Mutants of a minibinder against an HTH asnC-type protein

The target was an HTH asnC-type domain-containing protein from Phenylobacterium.

Target sequence: MELQLDRLDMRILSALQESNQTSAQELADRVPLSASAIQRRIRSYRHSGVITADVSVLNPKVSGEHISVVLLIQLAQQGPVSAADVRGRLGRSPQVQVIMEIAGAYDLMCIAMFESMESFNAFADAQIAGHPSVGRYEAIFVRRRVKFGTTIPL

Starting binder sequence: SRSWSSAEPGLKVNKDLLGDDYYLFVFRNDRKKNIFLFSAYSAKSGREVLSYSGSASVSLSEFFDDGKKEAKEIGPELAEVFLAFFNFRVR

The two are predicted to dock like this:
Amino acid sequence: MELQLDRLDMRILSALQESNQTSAQELADRVPLSASAIQRRIRSYRHSGVITADVSVLNPKVSGEHISVVLLIQLAQQGPVSAADVRGRLGRSPQVQVIMEIAGAYDLMCIAMFESMESFNAFADAQIAGHPSVGRYEAIFVRRRVKFGTTIPL
Amino acid sequence: SRSWSSAEPGLKVNKDLLGDDYYLFVFRNDRKKNIFLFSAYSAKSGREVLSYSGSASVSLSEFFDDGKKEAKEIGPELAEVFLAFFNFRVR
């Protein structure tokens, strides 16, 4: 991503993070640009990758009752190859929402969602415990999702 | 998080903390030590109610089935902690 963003870009992006349904005409009432100029900027954000996705964010209750898990994973072997392999496997799993490389006693932190404890047990047996590069892991079952968001402070 | 100090198989319970309406759970797998460790905490006090460890040479299903059987032999209140685990959902 090579385009530099000015203050007007930041205001447009901030508004879109609040509501992706905000029209260029509505934005023209809030920033000193024509609706057509705003439309061109928004198109550029999508082509350049400044906007990485346009998706709906669903209430998790749509899928019914579920569990949410924080996974802390310590790798058995240190190095880029074993870490990349574990990240790739977890990244392809539809249950995994977050993967972070972290410092300290653990190497990876994940957040994942499952229908039931039985579903989690099957996933853990197949995808985590069976992987030769995993040394230990900890599953911390979430009491409440107080906040789960994607916005970036601008 | 709590220390992984116990490698001993078995079920440990704090009977004074049984009967809570809601428990919180942590599960640990240490392949180097070949152990599973399951912990339940009272949501009311934050204190550990139950600790269950065993060999990681079995599947998770077998581990929890064995723990549930052991808890039933001790008493119904203990078995209810495992039932709460399998019924656990985020609020």
């Amino acid at each position: 991503m090579e385009l530099q963003l000015d203050r007007l870009d930041m205001r447009i992006l901030s508004a879109l993070q609040e509501s992706n349904q905000t029209s260029a005409q509505e934005l023209a009432d809030r920033v000193p640009l024509s609706a057509s100029a705003i439309q061109r900027r928004i198109r550029s954000y999508r082509h350049s990758g400044v906007i990485t996705a346009d998706v709906s964010v669903l209430n998790p209750k749509v899928s019914g009752e579920h569990i949410s898990v924080v996974l802390l994973i310590q790798l058995a072997q240190q190095g880029p190859v074993s870490a990349a392999d574990v990240r790739g496997r977890l990244g392809r799993s539809p249950q995994v929402q977050v993967i972070m490389e972290i410092a300290g006693a653990y190497d990876l932190m994940c957040i994942a969602m499952f229908e039931s404890m039985e579903s989690f047990n099957a996933f853990a047996d197949a995808q985590i415990a069976g992987h030769p590069s995993v040394g230990r892991y900890e599953a911390i079952f979430v009491r409440r999702r107080v906040k789960f968001g994607t916005t970036i402070p601008l | 998080s709590r220390s992984w100090s116990s490698a001993e198989p078995g079920l440990k319970v704090n009977k004074d903390l049984l009967g809570d309406d809601y428990y919180l759970f942590v599960f640990r797998n240490d392949r180097k030590k070949n152990i599973f460790l399951f912990s339940a905490y009272s949501a009311k006090s934050g204190r550990e109610v139950l600790s269950y460890s065993g060999s990681a040479s079995v599947s998770l299903s077998e581990f929890f089935d064995d723990g549930k059987k052991e808890a039933k032999e001790i008493g119904p209140e203990l078995a209810e902690v495992f039932l709460a685990f399998f019924n656990f959902r985020v609020r």

All structures and outcomes described here were computed, and none was tested by experiment.

1. Trp4Phe changed a binder loop residue that grazed the target's Tyr106, Arg136, Tyr137 and Glu138. After this swap, the predicted affinity was about the same, and the starting design remained the baseline. Phe4 made no lasting contact with the target, which suggested that the light touch of the larger indole ring had contributed little.

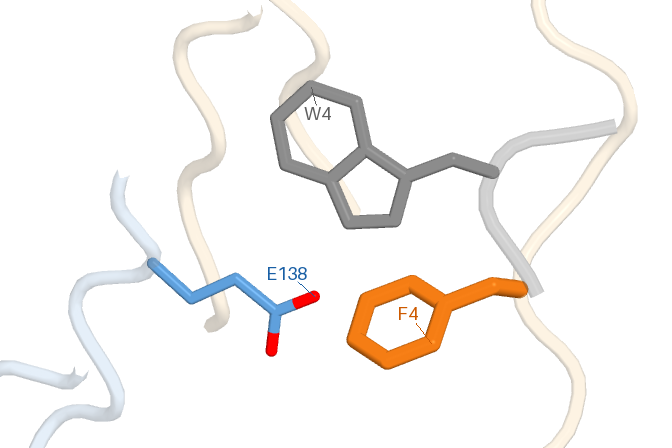
Trp4Phe near target Glu138, with the old binder laid onto the new pose, the old side chain gray, the new one orange and the target residue blue. Only one of the repeated predictions is pictured each time, with dashes for its possible hydrogen bonds; the discussion ignores those that don't recur across predictions.

2. Phe85Asp + Arg89Met replaced a helix residue resting on target Met117 and Phe141 and a loop residue lying against target Glu65, His66 and Ser116. With both swaps, engagement was expected to be severely impaired, and the baseline stood. The mutant could not be placed reliably on the target. A carboxylate facing a hydrophobic patch was a plausible cause, although the two swaps were not tested separately.

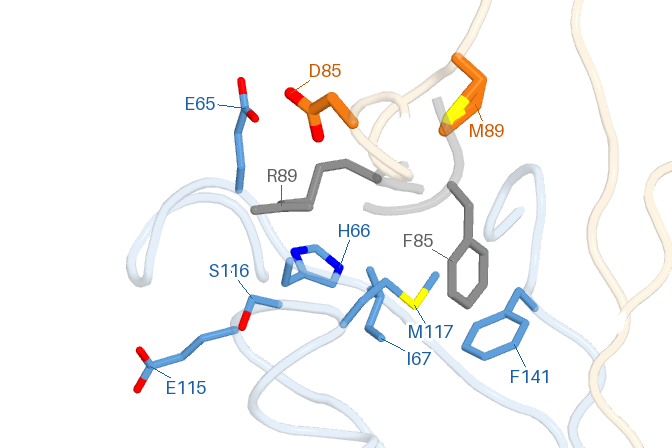
Phe85Asp + Arg89Met laid onto the earlier design's pose, near target Glu65, His66, Ser116, Met117 and Phe141.

3. Asn29Phe altered the binder's second strand, where the asparagine touched target Tyr137 and paired with its backbone. The swap made the modelled binder far stickier, and this mutant became the baseline. Phe29 kept those contacts and also reached target Ala129, while binder Arg31 settled against target Pro132. The ring probably covered nonpolar surface that the small polar amide had left unfilled.

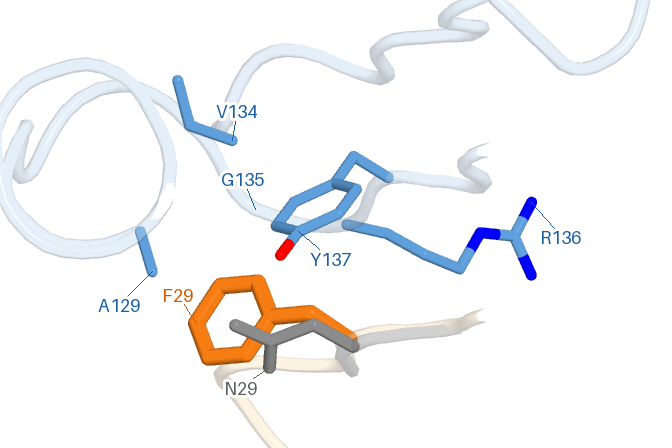
Asn29Phe with target Ala129, Val134, Gly135, Arg136 and Tyr137.

4. Phe88Ile removed a loop ring that lay against target Met117, Phe141 and Val142. Computed affinity was lower after the swap, so Phe88 stayed. Ile88 only brushed these residues, and new contacts nearby, including a salt bridge from binder Arg89 to target Glu65, did not compensate. The patch appeared to need the reach and broad face of a ring as well as hydrophobic character.

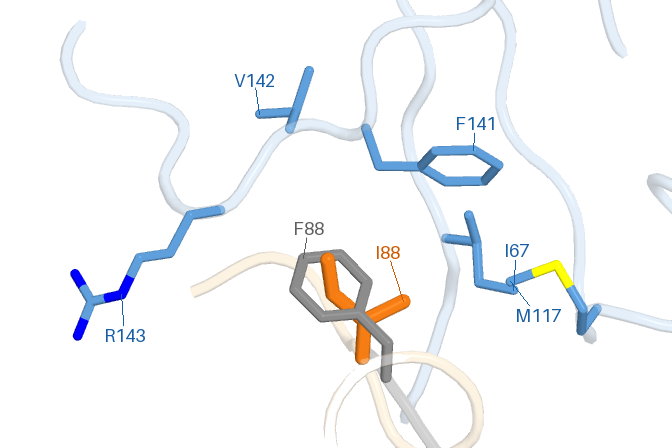
Phe88Ile beside target Ile67, Met117, Phe141 and Val142.

5. Phe86Lys placed a charge at a helix position that touched target Met117 and Glu118. When the binder took on this swap, its engagement was predicted to be preserved, and the baseline was unchanged. Lys86 made only glancing contact with the same residues. The packing of Phe86 thus seemed dispensable, unlike that of nearby Phe88.

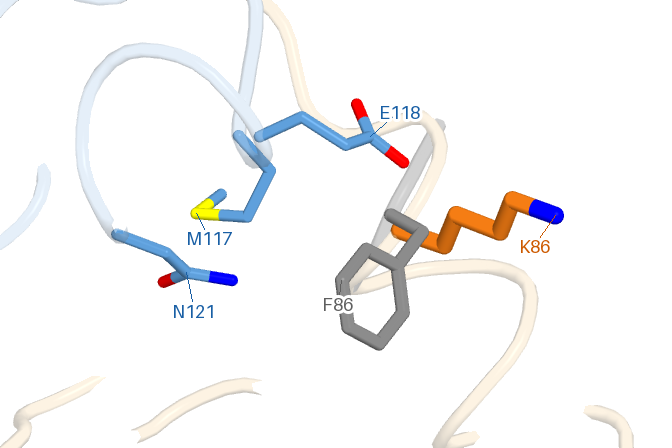
Phe86Lys with target Met117, Glu118 and Asn121.

6. Arg2Pro + Phe85Tyr changed a loop residue with no stable target contact and the helix ring on target Met117 and Phe141. The pair rendered the binder stickier in the prediction, and both swaps entered the baseline. Pro2 leaned on target Arg136, while Tyr85 retained the ring's packing and hydrogen-bonded to target Asn121. Binder Phe25 and Phe64 lost some packing, and Trp4 and Phe29 gained some. Adding a hydroxyl without giving up the ring may have helped, but neither swap could be credited alone.

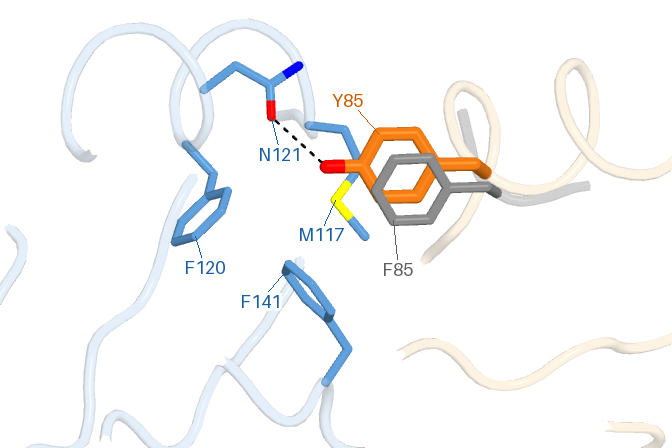
Phe85Tyr among target Met117, Phe120, Asn121 and Phe141.

7. Leu60Asn replaced a helix residue that touched target Asn121 and Asp125 and bonded to the latter through its backbone. After the swap, predicted affinity was essentially unchanged, and Leu60 was retained. Asn60 kept the backbone bond and traded packing against Asp125 for a hydrogen bond to target Tyr137, while binder Ser61 also bonded to Asp125. The polar gains may have roughly balanced the lost packing.

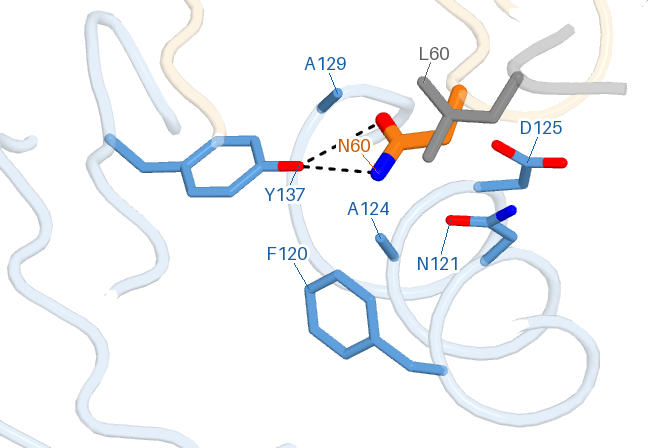
Leu60Asn near target Asn121, Asp125 and Tyr137.

8. Phe29Ile exchanged the strand ring that now contacted target Ala129, Arg136 and Tyr137. With isoleucine there, engagement was expected to be greatly impaired, and the baseline kept Phe29. Ile29 held only the backbone bond and packing with Tyr137, much as asparagine had, and binder Arg31 lost touch with target Pro132. Since a polar and a nonpolar residue had both fallen short, the ring's size and shape were the likely advantage.

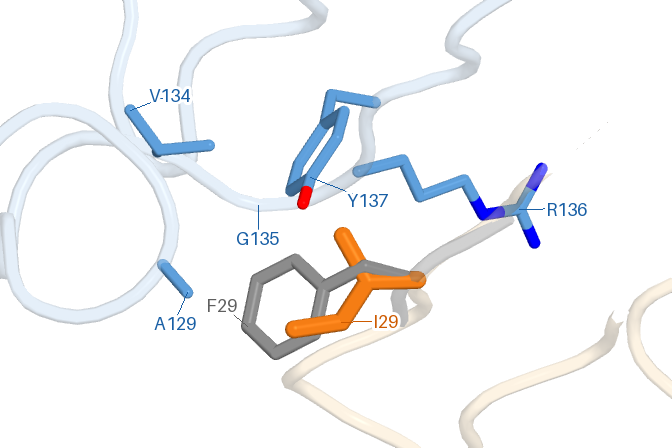
Phe29Ile beside target Ala129, Arg136 and Tyr137.

9. Tyr22Trp enlarged a loop residue that lay against target Arg143 and hydrogen-bonded to its backbone. The swap left the modelled binder about as sticky as before and was not carried forward. Trp22 scarcely reached Arg143, so the tyrosine's contacts were probably of minor importance.

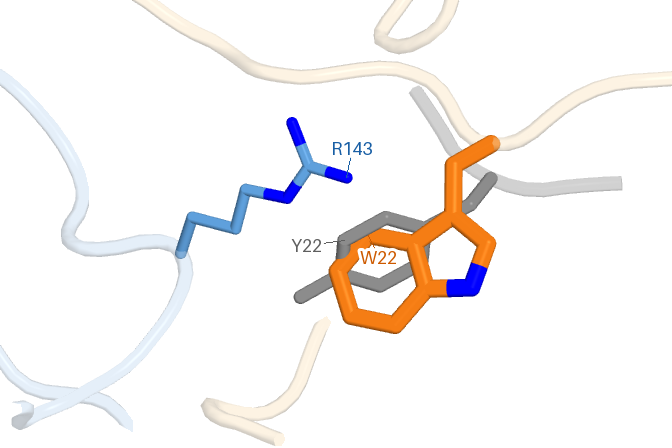
Tyr22Trp next to target Arg143.

10. Asp30Trp + Arg89Gln removed charges from a strand residue salt-bridged to target Arg136 and a loop residue that touched target His66 and was salt-bridged to target Glu65. After these swaps, computed affinity fell, and neither was kept. Trp30 still lay against Arg136 and Gln89 hydrogen-bonded to Glu65, but the ion pairs were gone. Binder Val90 also lost its packing and backbone bond with His66. Any of these losses might have accounted for the decline.

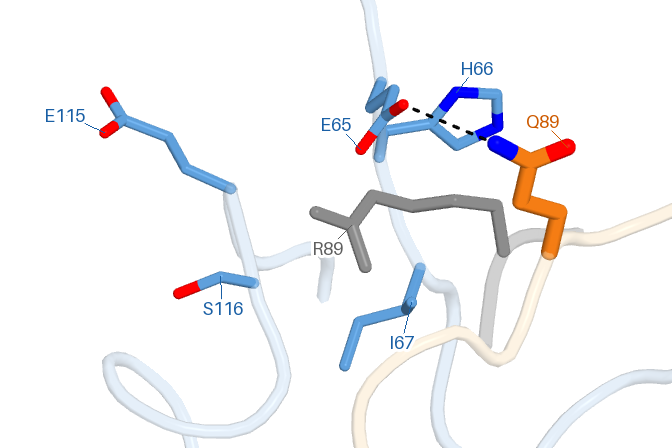
Arg89Gln with target Glu65, His66 and Ser116.

11. Arg31Glu reversed the charge of a loop residue that hydrogen-bonded to the backbone of target Ala129, His131 and Val134 and rested on target Pro132 and Gly135. Once the binder carried glutamate, its predicted engagement was much weaker, and Arg31 stayed. Glu31 retained only the packing and backbone pairing with Gly135. Arginine can donate hydrogen bonds to the carbonyls exposed at the end of a helix, whereas a carboxylate cannot and was probably repelled there.

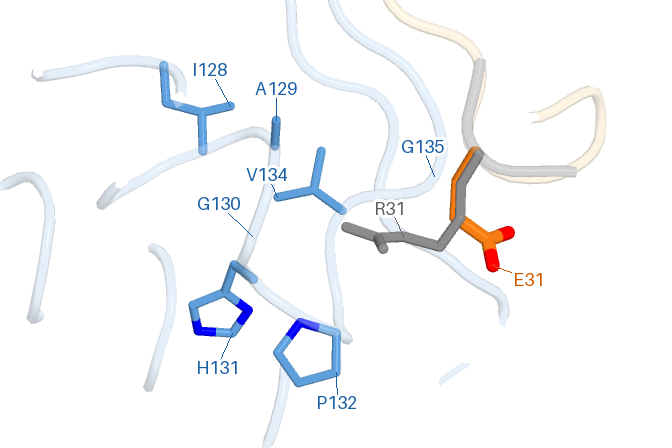
Arg31Glu near target Ala129, His131, Pro132, Val134 and Gly135.

12. Val26Ser + Tyr85Phe changed a strand residue resting on target Ile140 and removed the hydroxyl bonded to target Asn121. Together they made the binder less sticky in the prediction, and the baseline held. Ser26 merely skimmed the target strand, and Phe85 kept its packing without the hydrogen bond. Binder Trp4 also lost its hold on target Glu138. Each swap gave up a plausibly useful interaction, so the cost could not be assigned to either.

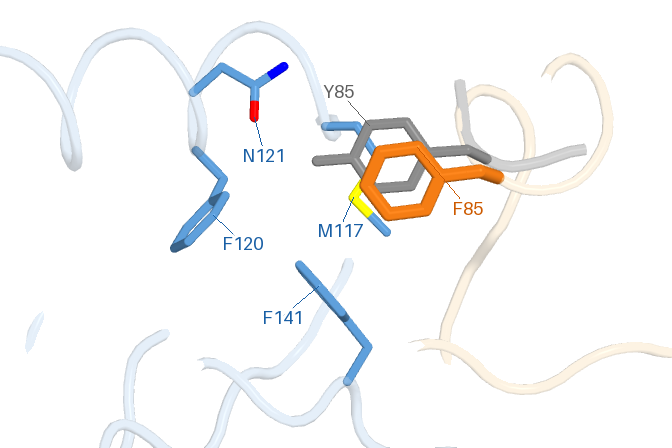
Tyr85Phe with target Met117, Phe120, Asn121 and Phe141.

13. Arg31Ile put a hydrophobic residue in place of the arginine that bonded to the backbone of target Ala129, His131 and Val134. Predicted affinity was far lower after the swap, which was discarded. Ile31 touched target Val134 and Gly135 and kept the backbone pairing, but its side chain could form no hydrogen bonds. As a neutral residue had also fared badly, the loss of arginine's donor groups explained this position better than repulsion of glutamate alone.

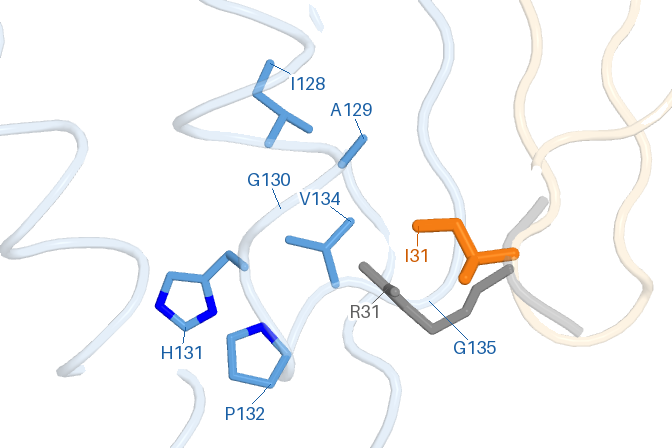
Arg31Ile beside target Ala129, His131, Val134 and Gly135.

14. Phe27Asn altered a strand residue whose steady contact in the baseline was a backbone pairing with target Ala139. With this swap, engagement was expected to suffer greatly, and the baseline was left alone. No dependable bound arrangement emerged. Asparagine offered the same backbone groups, so the trouble presumably lay in setting a polar side chain near target Phe120, Tyr137 and Phe141, or in unsettling the binder's own strand.

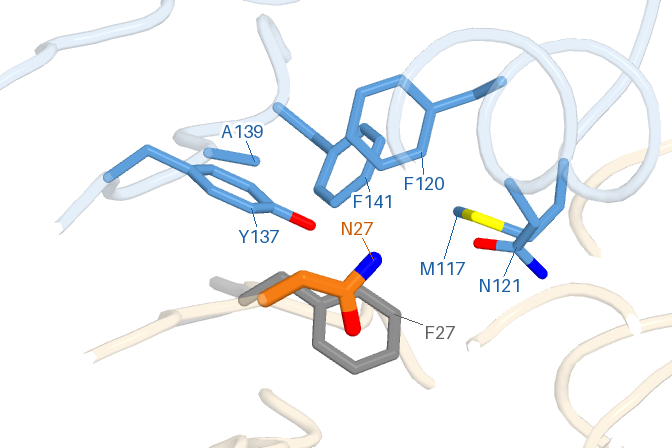
Phe27Asn among target Phe120, Tyr137, Ala139 and Phe141.

15. Phe27Leu placed an aliphatic side chain at the same position, opposite target Ala139. It rendered the modelled binder stickier and joined the baseline. Leu27 made the same backbone pairing, so the contacts did not explain the gain. One reading consistent with all three residues was that the site favored a hydrophobic group but accommodated leucine more easily than a bulky ring.

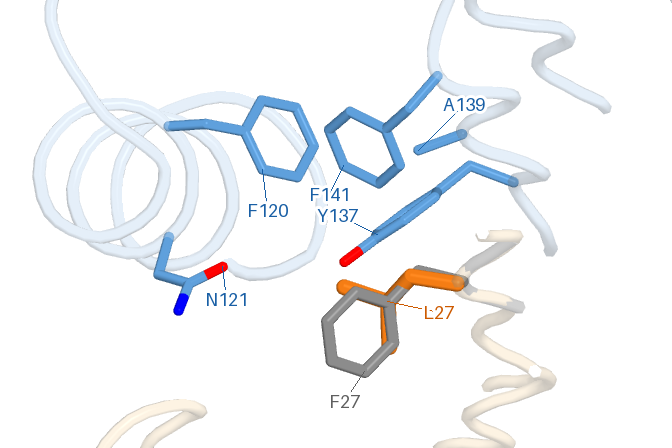
Phe27Leu with target Phe120, Tyr137, Ala139 and Phe141.

16. Phe25His changed the strand residue paired with the backbone of target Phe141. After the swap, computed affinity dropped sharply, and Phe25 was retained. The mutant's position on the target was too uncertain for contacts to be read. The smaller, more polar imidazole may have given poorer support to the hydrophobic packing around this strand.

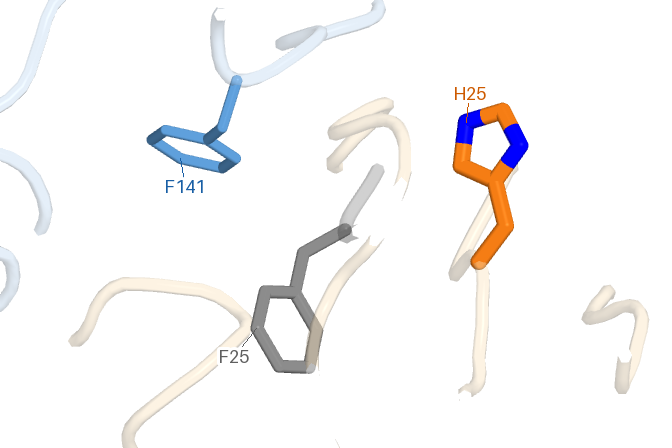
Phe25His laid onto the earlier design's pose, beside target Phe141.

17. Arg28Val replaced a strand residue that lay against target Glu138 and formed a salt bridge with it. When the binder took on valine, engagement was predicted to be preserved, and the baseline kept Arg28. Val28 still touched Glu138 without the ion pair. Either that bridge was worth little, as is common for exposed charges, or valine's preference for strands offset its loss.

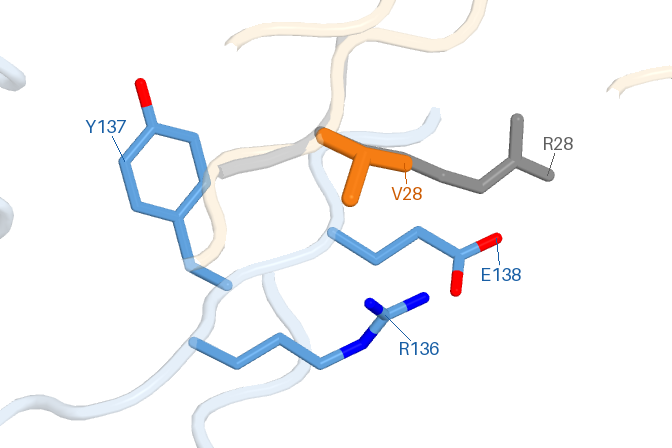
Arg28Val near target Arg136, Tyr137 and Glu138.

18. Pro2Trp enlarged a loop residue that by now only grazed target Tyr106 and Arg136. The swap made the binder neither more nor less sticky in the prediction, and Pro2 stayed. Trp2 brushed target Glu138, to which binder Trp4 lost its hydrogen bond. This end of the chain again appeared tolerant of change.

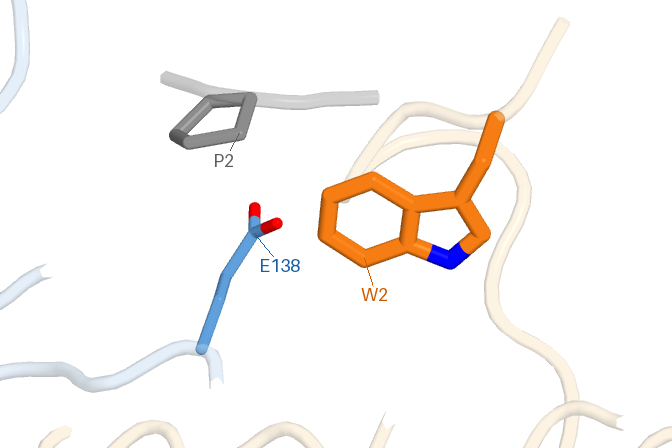
Pro2Trp near target Glu138, with the old binder laid onto the new pose.

The best design overall was mutant 15, which carried Arg2Pro + Phe27Leu + Asn29Phe + Phe85Tyr. It was predicted to bind far better than the starting design, and its interface was modelled with confidence.

Final binder sequence: SPSWSSAEPGLKVNKDLLGDDYYLFVLRFDRKKNIFLFSAYSAKSGREVLSYSGSASVSLSEFFDDGKKEAKEIGPELAEVFLAYFNFRVR

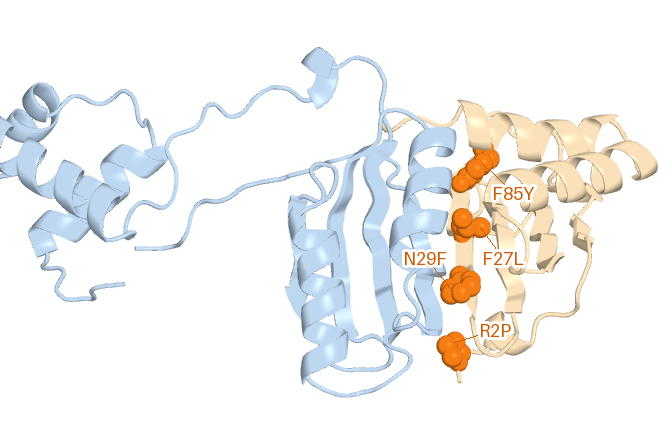
The whole final complex, with the target pale blue, the binder pale orange and the side chains that differ from the start as orange spheres.

The predictions favored a binder whose residues 25 to 31 paired, backbone to backbone, with the target strand from Gly135 to Phe141. Along that stretch of the binder they preferred phenylalanine at 25, leucine over phenylalanine at 27, an aromatic ring at 29 to reach target Ala129, and arginine at 31 to donate hydrogen bonds to the target backbone. A second anchor came from rings at binder positions 85 and 88 on target Met117 and Phe141. Binder Tyr85, Val26, Asp30 and Arg89 also seemed worth keeping, though the evidence for them came only from paired swaps.

The changes to avoid were polar residues at binder positions 25 and 27, smaller side chains at 29 and 88, loss of the arginine at 31 and probably an acid at 85. Binder positions 2, 4, 22, 28, 60 and 86 each tolerated the single swap tried there, with little change in predicted affinity.